Our target is a putative Se/S carrier protein-like domain-containing protein from Paenibacillaceae: MEDSLVMAFDSTQQALRAEMLLEYADIENDMFPTPKEITAGCALSLQFPAAELEQVRQIVREEQVEIRGIFQNNQGRYELLVQPT

Our starting binder is a nanobody of 126 residues: EVQLVESGGGLVQPGGSLRLSCAASGFLGEATYDSWVRQAPGKGLEWIGRIKLSGRAKYNPSLKSLVTISRDNSKNTLYLQMNSLRAEDTATYYCARREMRVLDPAGGLFRYEDYWGQGTTVTVSS

Predicted structure:
Amino acid sequence: MEDSLVMAFDSTQQALRAEMLLEYADIENDMFPTPKEITAGCALSLQFPAAELEQVRQIVREEQVEIRGIFQNNQGRYELLVQPT
Amino acid sequence: EVQLVESGGGLVQPGGSLRLSCAASGFLGEATYDSWVRQAPGKGLEWIGRIKLSGRAKYNPSLKSLVTISRDNSKNTLYLQMNSLRAEDTATYYCARREMRVLDPAGGLFRYEDYWGQGTTVTVSS
């Protein structure tokens, strides 16, 4: 079973934009409300397979996507893997 | 306002195939997730799968080999293809749409809105 990662956003527009970019790159993804451990506010996140991390990072850099970070869920603890942009 | 209408149900023999349609009215939003759900007589709701605006689908693992979900965005219509039907597939089949509504463009506030069709009945019987 493949682990997944969480890319969190502060901007709804950036979350929607990122979803479209991942769809164009044929990367499986699901949008969902950001876990409260990451932020208490009303925010959106994208879940995607951990195996796609490097391609997702490249998209974020090349398209200048604004993210809060990319997190790994370790049994309910969300650990930051990729810094905010 | 979104309205969903399922069609294509009816009586089919075991082993047969059937394609259901869900015609949507109203505009098609930016973050739309469309689903098929079924309910057998006397049972709870069973999720079949969902399809994104892009056409990317995800399925209930127990049904994945039996069903295919597709969509035609130019017709605002989604489809459920069912194969190798059995008596236990007798159910009312619903389509549902989840759309995100942005409440505050600057602050990122949003709300999901769900719409359901009235269902179409499939009976698998000799």

Let's look at the site. The target offers helical residues, including T12, L16, E19 and E23, a strand running through D30, M31, F32 and P33, another strand bearing L44, and loop residues such as D26, E28, N29, C42 and A43.

Every structure here is computed, and every effect on binding is a model's judgment of the interface, with nothing measured. Numbering is sequential along each chain, with no antibody scheme. Each round edits the best binder so far, which I'll call the parent sequence. At the outset, the model cannot place it on the target with confidence.

We begin in CDR2 with K52->Y and R56->K, which together decrease the binder's predicted affinity. One edit trades a positive charge for an aromatic ring, and the other keeps the charge on a group with fewer hydrogen bond donors. Neither parent nor variant has a reliable placement, so contacts cannot explain the result. We keep the starting sequence.

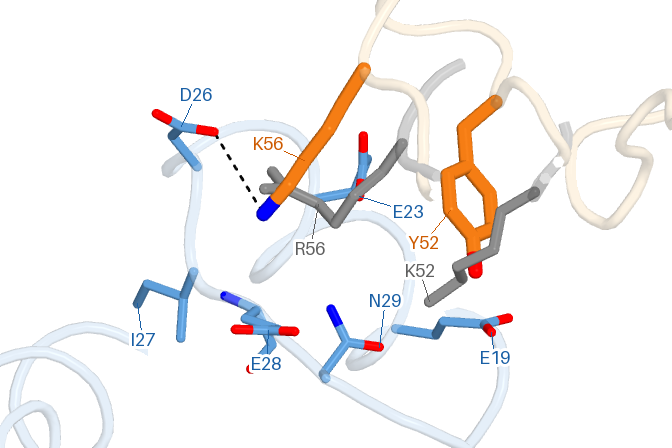
Here are R56->K and K52->Y near target E19, E23, D26 and E28, with old side chains gray, new ones orange and target residues blue. Here and below, any dashes link polar atoms that lie close in one sampled model; a bond that most other predictions lack is treated as absent in the text.

Next come Y33->G in CDR1 and G108->P in CDR3, and the predicted effect on binding is unfavorable. The pair removes a large side chain from one loop and restricts the backbone of another. Either might disturb loop shape, but that is conjecture while the binding geometry remains uncertain. Neither edit is kept.

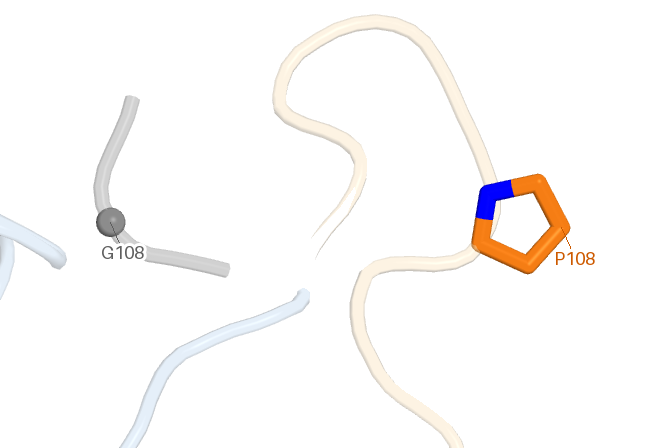
This is G108->P, with the parent laid onto the variant's pose and no target residue near enough to draw.

The binder bearing Y33->A and K52->S is predicted to underperform the parent sequence. Both side chains shrink, giving up a ring and a positive charge. There are again no dependable contacts to compare, and the parent stands.

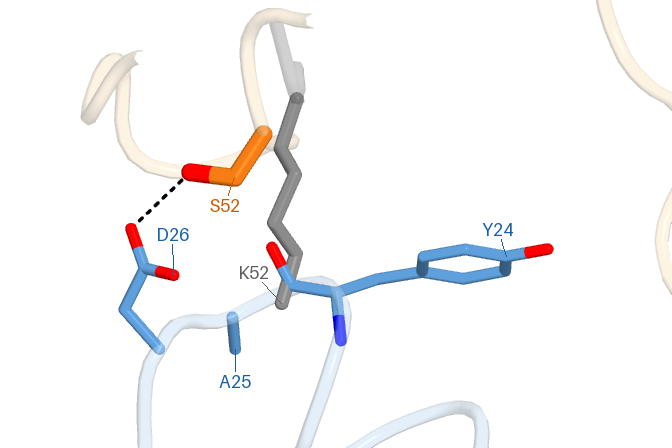
K52->S appears beside target Y24, A25 and D26, with the parent laid onto the variant's pose.

Now take K58->Y in CDR2 and F110->I in CDR3, which lower the computed affinity. A lysine becomes an uncharged aromatic, and a flat ring becomes a smaller, branched side chain. The model still settles on no arrangement, so the cause is unresolved and we leave both edits behind.

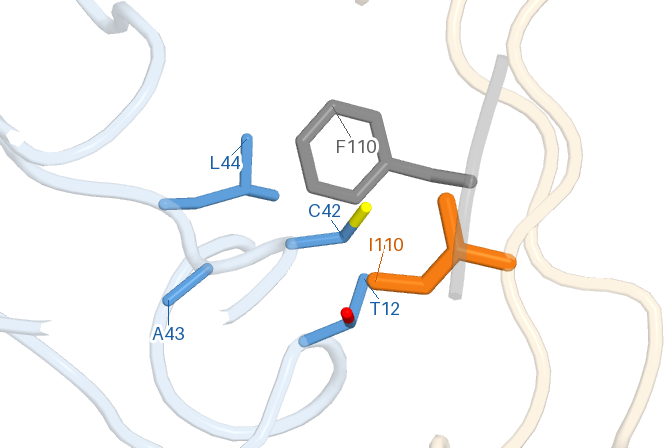
F110->I is shown with target T12, C42, A43 and L44.

For A31->L in CDR1 with M100->L in CDR3, the prediction is strongly favorable. The binder now has a well-defined position, with its L31 against target E19 and M31 and its L100 against target L44. Leucine reaches farther than alanine and is less flexible than methionine, so the pair plausibly gives both loops a firmer nonpolar footing. We cannot divide the credit, and both edits enter the parent sequence.

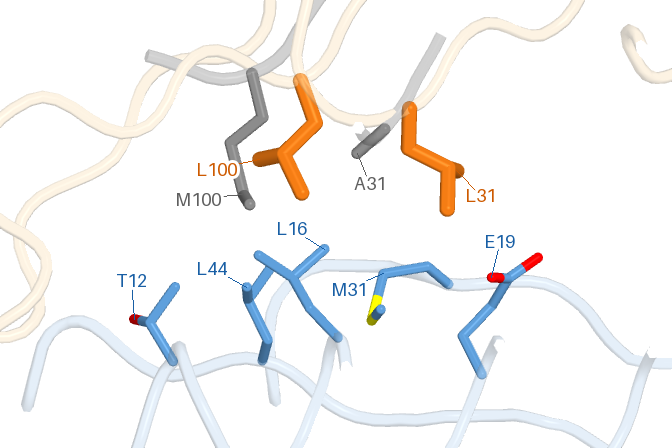
M100->L and A31->L are shown among target T12, L16, E19, M31 and L44.

With V102->F and Y112->P, both in CDR3, the binder is predicted to fall far below this new parent. Position 102 touches target T12 either way. Binder Y112 lies against target P33 and L44 and hydrogen bonds to the backbone of M31, whereas proline keeps only P33. Elsewhere, binder L31, L100 and F110 lose their contacts with target E19, L44 and A43, respectively. Binder Y33 gains contacts with target E19 and M31, and binder R56 a salt bridge to target E28, but these apparently cannot offset the disrupted packing. The parent stays.

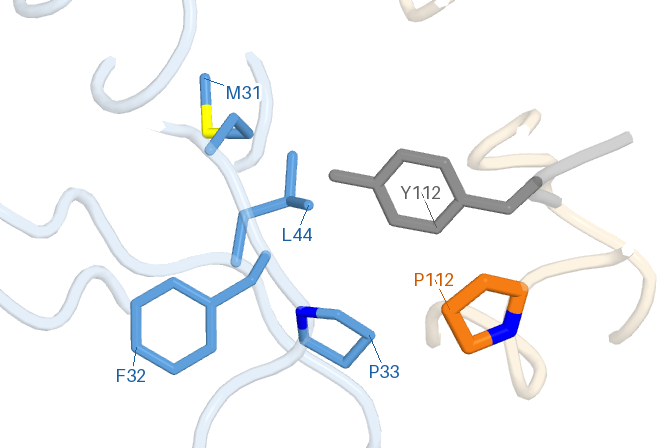
Y112->P faces target M31, F32, P33 and L44.

The next round pairs E30->T in CDR1 with Y112->I, and predicted affinity increases. Threonine rests on target L16 as glutamate does, but brings no negative charge to an acidic site, which may help. Isoleucine retains target P33 while giving up L44 and the hydrogen bond to M31. Binder K52 also loses a salt bridge to target E19, and binder S54 a hydrogen bond to target E23. The contacts alone therefore don't explain the gain. Both edits carry forward.

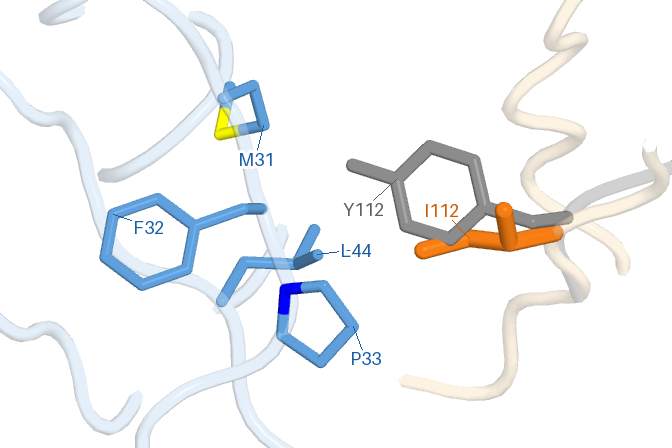
Y112->I is seen against target M31, F32, P33 and L44.

We then evaluate G107->S and I112->F in CDR3, and the computed call is favorable. Position 107 makes no consistent contact as either residue. At 112, phenylalanine extends the contact from target P33 to M31, F32 and L44 as well, although binder V102 loosens from target T12. A broad ring covering this hydrophobic patch is the likelier explanation, but serine could contribute through loop shape. The parent sequence takes both edits.

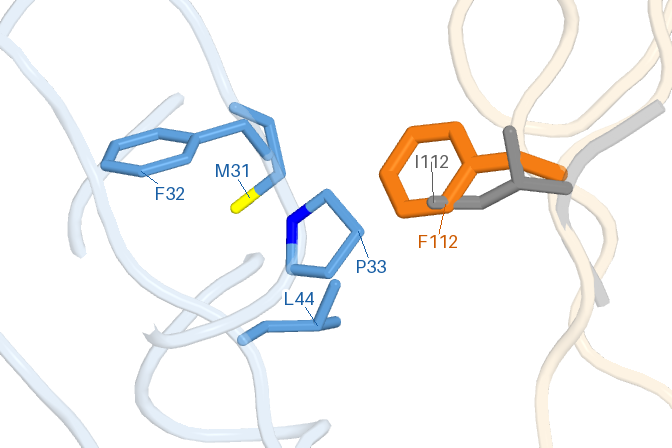
I112->F is drawn with target M31, F32, P33 and L44.

Back in CDR1, the binder carrying L31->N and Y33->V is predicted to do worse than the parent. Asparagine hydrogen bonds to target E19, replacing leucine's packing on L16, E19 and M31. Binder Y33 lies against target D30 and hydrogen bonds to the backbone of M31, while valine makes no lasting contact. Binder K52 regains its salt bridge to target E19, but binder T30 and P61 part from target L16 and M1. The new polar contacts seem a poor exchange for that packing, and we keep neither edit.

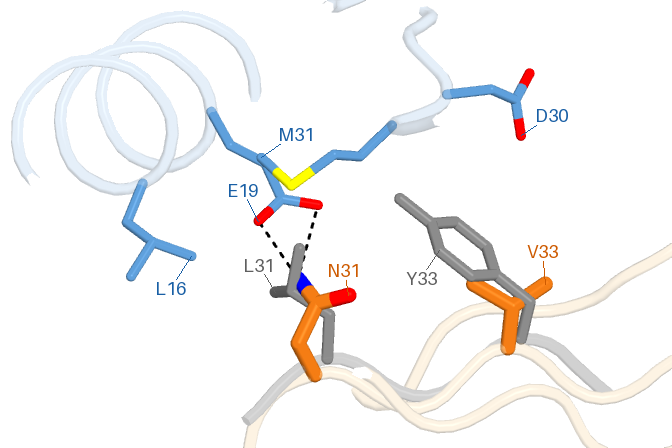
L31->N and Y33->V appear with target L16, E19, D30 and M31.

Y33->F and F110->L together sharply decrease predicted affinity, and the model can no longer place the binder reliably. The first edit removes the hydroxyl, the likely partner for the backbone of target M31. The second removes a ring that sits on target C42, A43 and L44. Both look conservative, yet either could take away an anchor. The parent is unchanged.

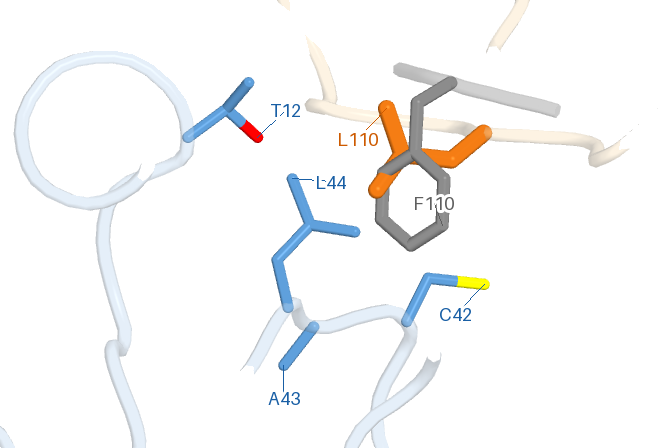
Here is F110->L beside target T12, C42, A43 and L44.

For R56->E with L100->F, the predicted effect is unfavorable. Binder R56 forms salt bridges with target E23 and D26, hydrogen bonds to the E23 backbone and lies along D26 and E28. Glutamate instead puts a negative charge near target E23, probably a repulsive arrangement. Binder F100 keeps target L44 and reaches L16, but binder T30 and L31 both lose that same L16, and binder R50 loses its salt bridge to target E28. We set the pair aside.

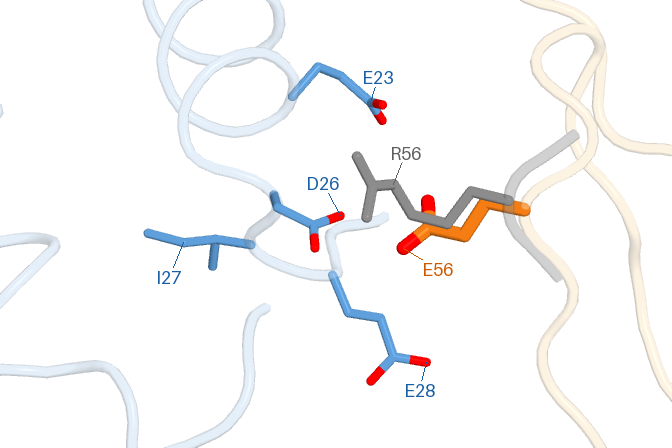
R56->E is shown near target E23, D26, I27 and E28.

The binder bearing K52->R and V102->Y is predicted to underperform the parent by a wide margin, and its placement becomes uncertain. In the parent, K52 forms a salt bridge with target E23 and hydrogen bonds to both the backbone and side chain of target N29. Binder V102 only grazes target T12 and L16. Arginine preserves the charge, so altered geometry or added bulk at either position may be responsible. Neither edit is retained.

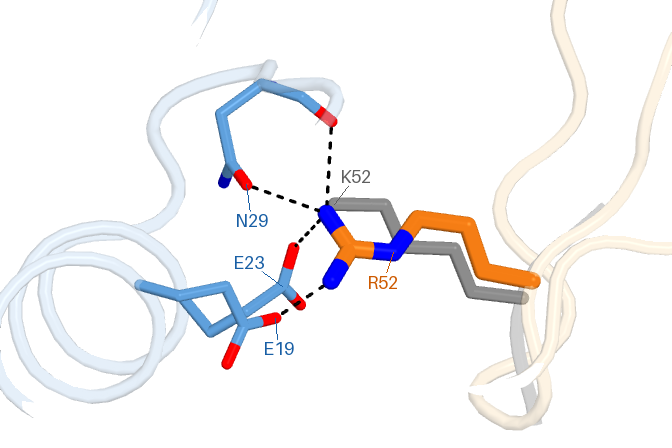
K52->R is drawn with target E19, E23 and N29.

Next, Y33->R and F112->I greatly reduce the modelled affinity. Arginine forms a salt bridge with target D30 in place of tyrosine's packing and backbone hydrogen bond. Isoleucine again reaches only target P33, leaving M31, F32 and L44. Binder K52 and S54 recover their polar contacts with target E19 and E23, but these seem unable to substitute for the aromatic side chains. We stay with the parent.

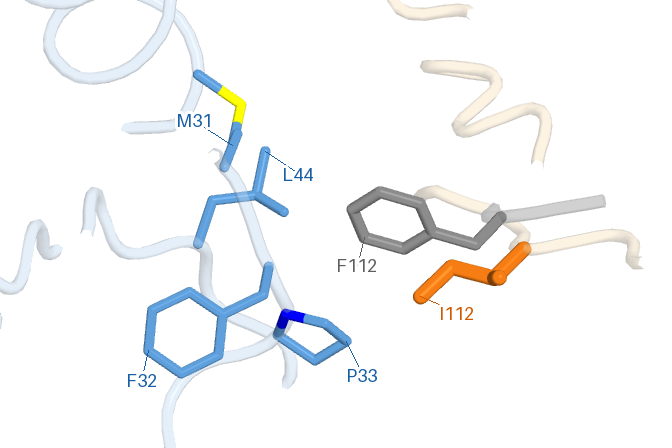
F112->I appears against target M31, F32, P33 and L44.

On S54->G in CDR2 and V102->T, the computed verdict is unfavorable. Glycine loses serine's faint contact with target E23, and threonine brushes target L16 where valine brushes T12 too. Elsewhere, binder K52 gains a salt bridge to target E19, binder R56 packs against target E23, and the backbone of binder P105 hydrogen bonds to target Q13. These contacts offer no clear reason for the decline, and the edits are dropped.

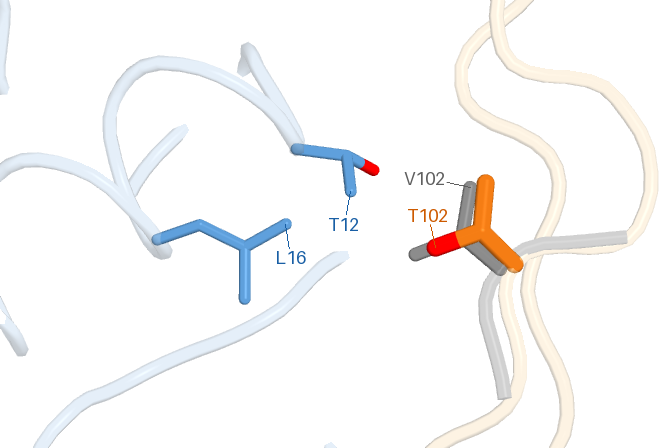
V102->T is shown beside target T12 and L16.

With T30->V and F110->M, the binder trails the parent sequence in the prediction. Valine, similar in shape to threonine, still touches target L16. Methionine also turns toward L16, leaving the target's C42, A43 and L44, and binder P61 loses target M1. Uncovering the patch beneath the phenylalanine is a plausible cost, though the pair doesn't isolate it. The parent holds.

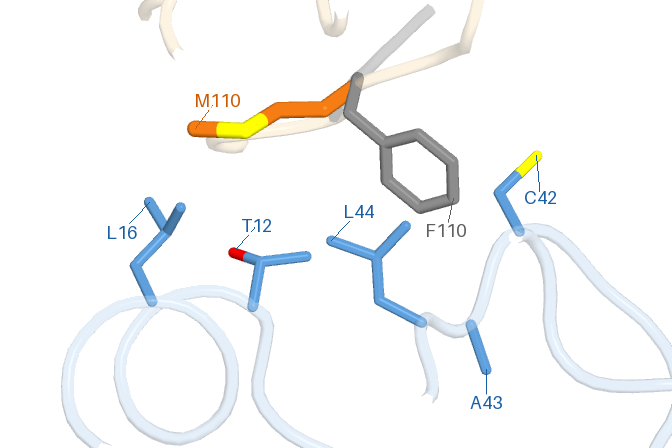
F110->M is seen among target T12, L16, C42, A43 and L44.

Y33->I, together with R50->E in CDR2, causes a large drop in predicted affinity and leaves no trustworthy binding geometry. In the parent, R50 forms salt bridges with target E28 and D30 and hydrogen bonds to the backbone of N29. Glutamate would probably repel those acids, and isoleucine's side chain cannot hydrogen bond to the backbone of target M31. Neither edit goes forward.

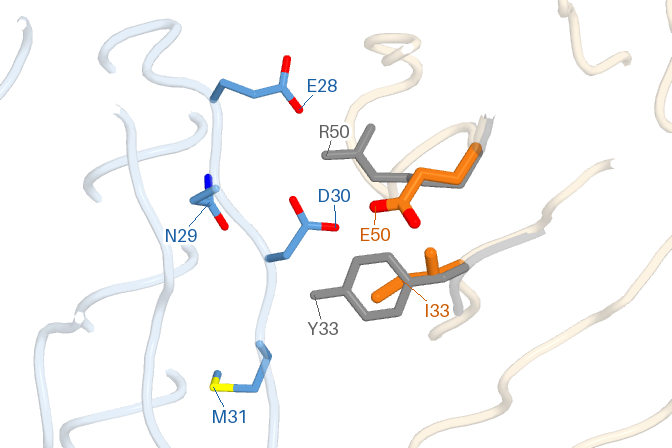
R50->E and Y33->I appear by target E28, N29, D30 and M31, with the variant laid onto the parent's pose.

For Y33->G with E113->L in CDR3, the prediction is strongly unfavorable, and the model is again unsure where the binder sits. Glycine removes the side chain that meets target D30 and M31. Binder E113 has no persistent target contact, so suspicion falls on the tyrosine's loss, although E113 might support its own loop. We keep the parent.

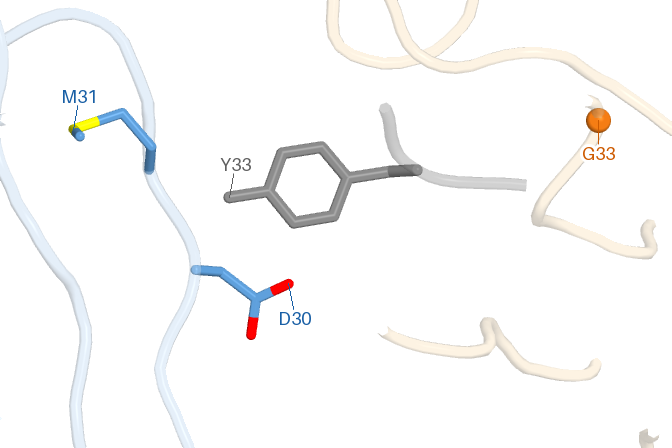
Y33->G is shown by target D30 and M31, with the variant laid onto the parent's pose.

The best design overall thus carries E30->T, A31->L, M100->L, G107->S and Y112->F. It has a confidently modelled interface and is predicted to bind far better than the start: EVQLVESGGGLVQPGGSLRLSCAASGFLGTLTYDSWVRQAPGKGLEWIGRIKLSGRAKYNPSLKSLVTISRDNSKNTLYLQMNSLRAEDTATYYCARRELRVLDPASGLFRFEDYWGQGTTVTVSS

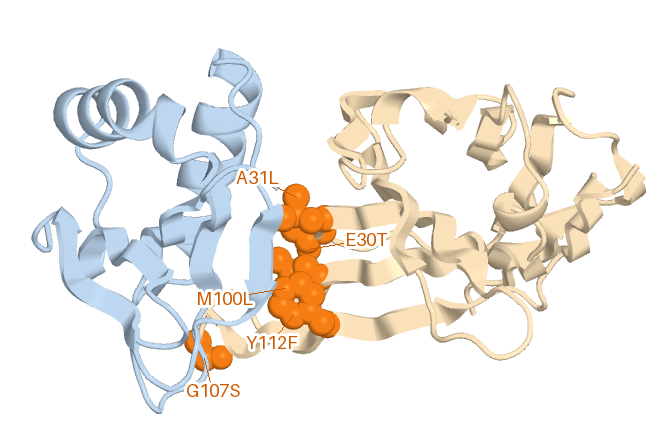
The whole final complex shows the target in pale blue and the binder in pale orange, with side chains that differ from the start as orange spheres.

So what does this target want? Since the edits come in pairs, the preference at any one position is an inference. Over the target's hydrophobic surface, the predictions favor leucines and aromatic rings. Binder L31 covers target L16 and M31, with an uncharged T30 alongside, and binder L100 meets target L44. Binder F110 lies across target C42 to L44, and binder F112 across target M31 to P33 and L44.

Facing the target's acidic E23, D26, E28 and D30, the predictions favor a positive CDR2, with R50, K52, R56 and K58. They also favor tyrosine at binder position 33, which combines packing with a hydrogen bond to the target backbone, and every variant that replaces it ranks lower. Completing the interface, the backbone of binder G108 hydrogen bonds to target T12, and framework P61 touches target M1.

The predictions argue against acids at binder positions 50 and 56, giving up the rings at 33, 110 and 112 of this design, and adding aromatic bulk at 102. An extra salt bridge is no assurance of a better prediction, particularly when it comes at the expense of packing.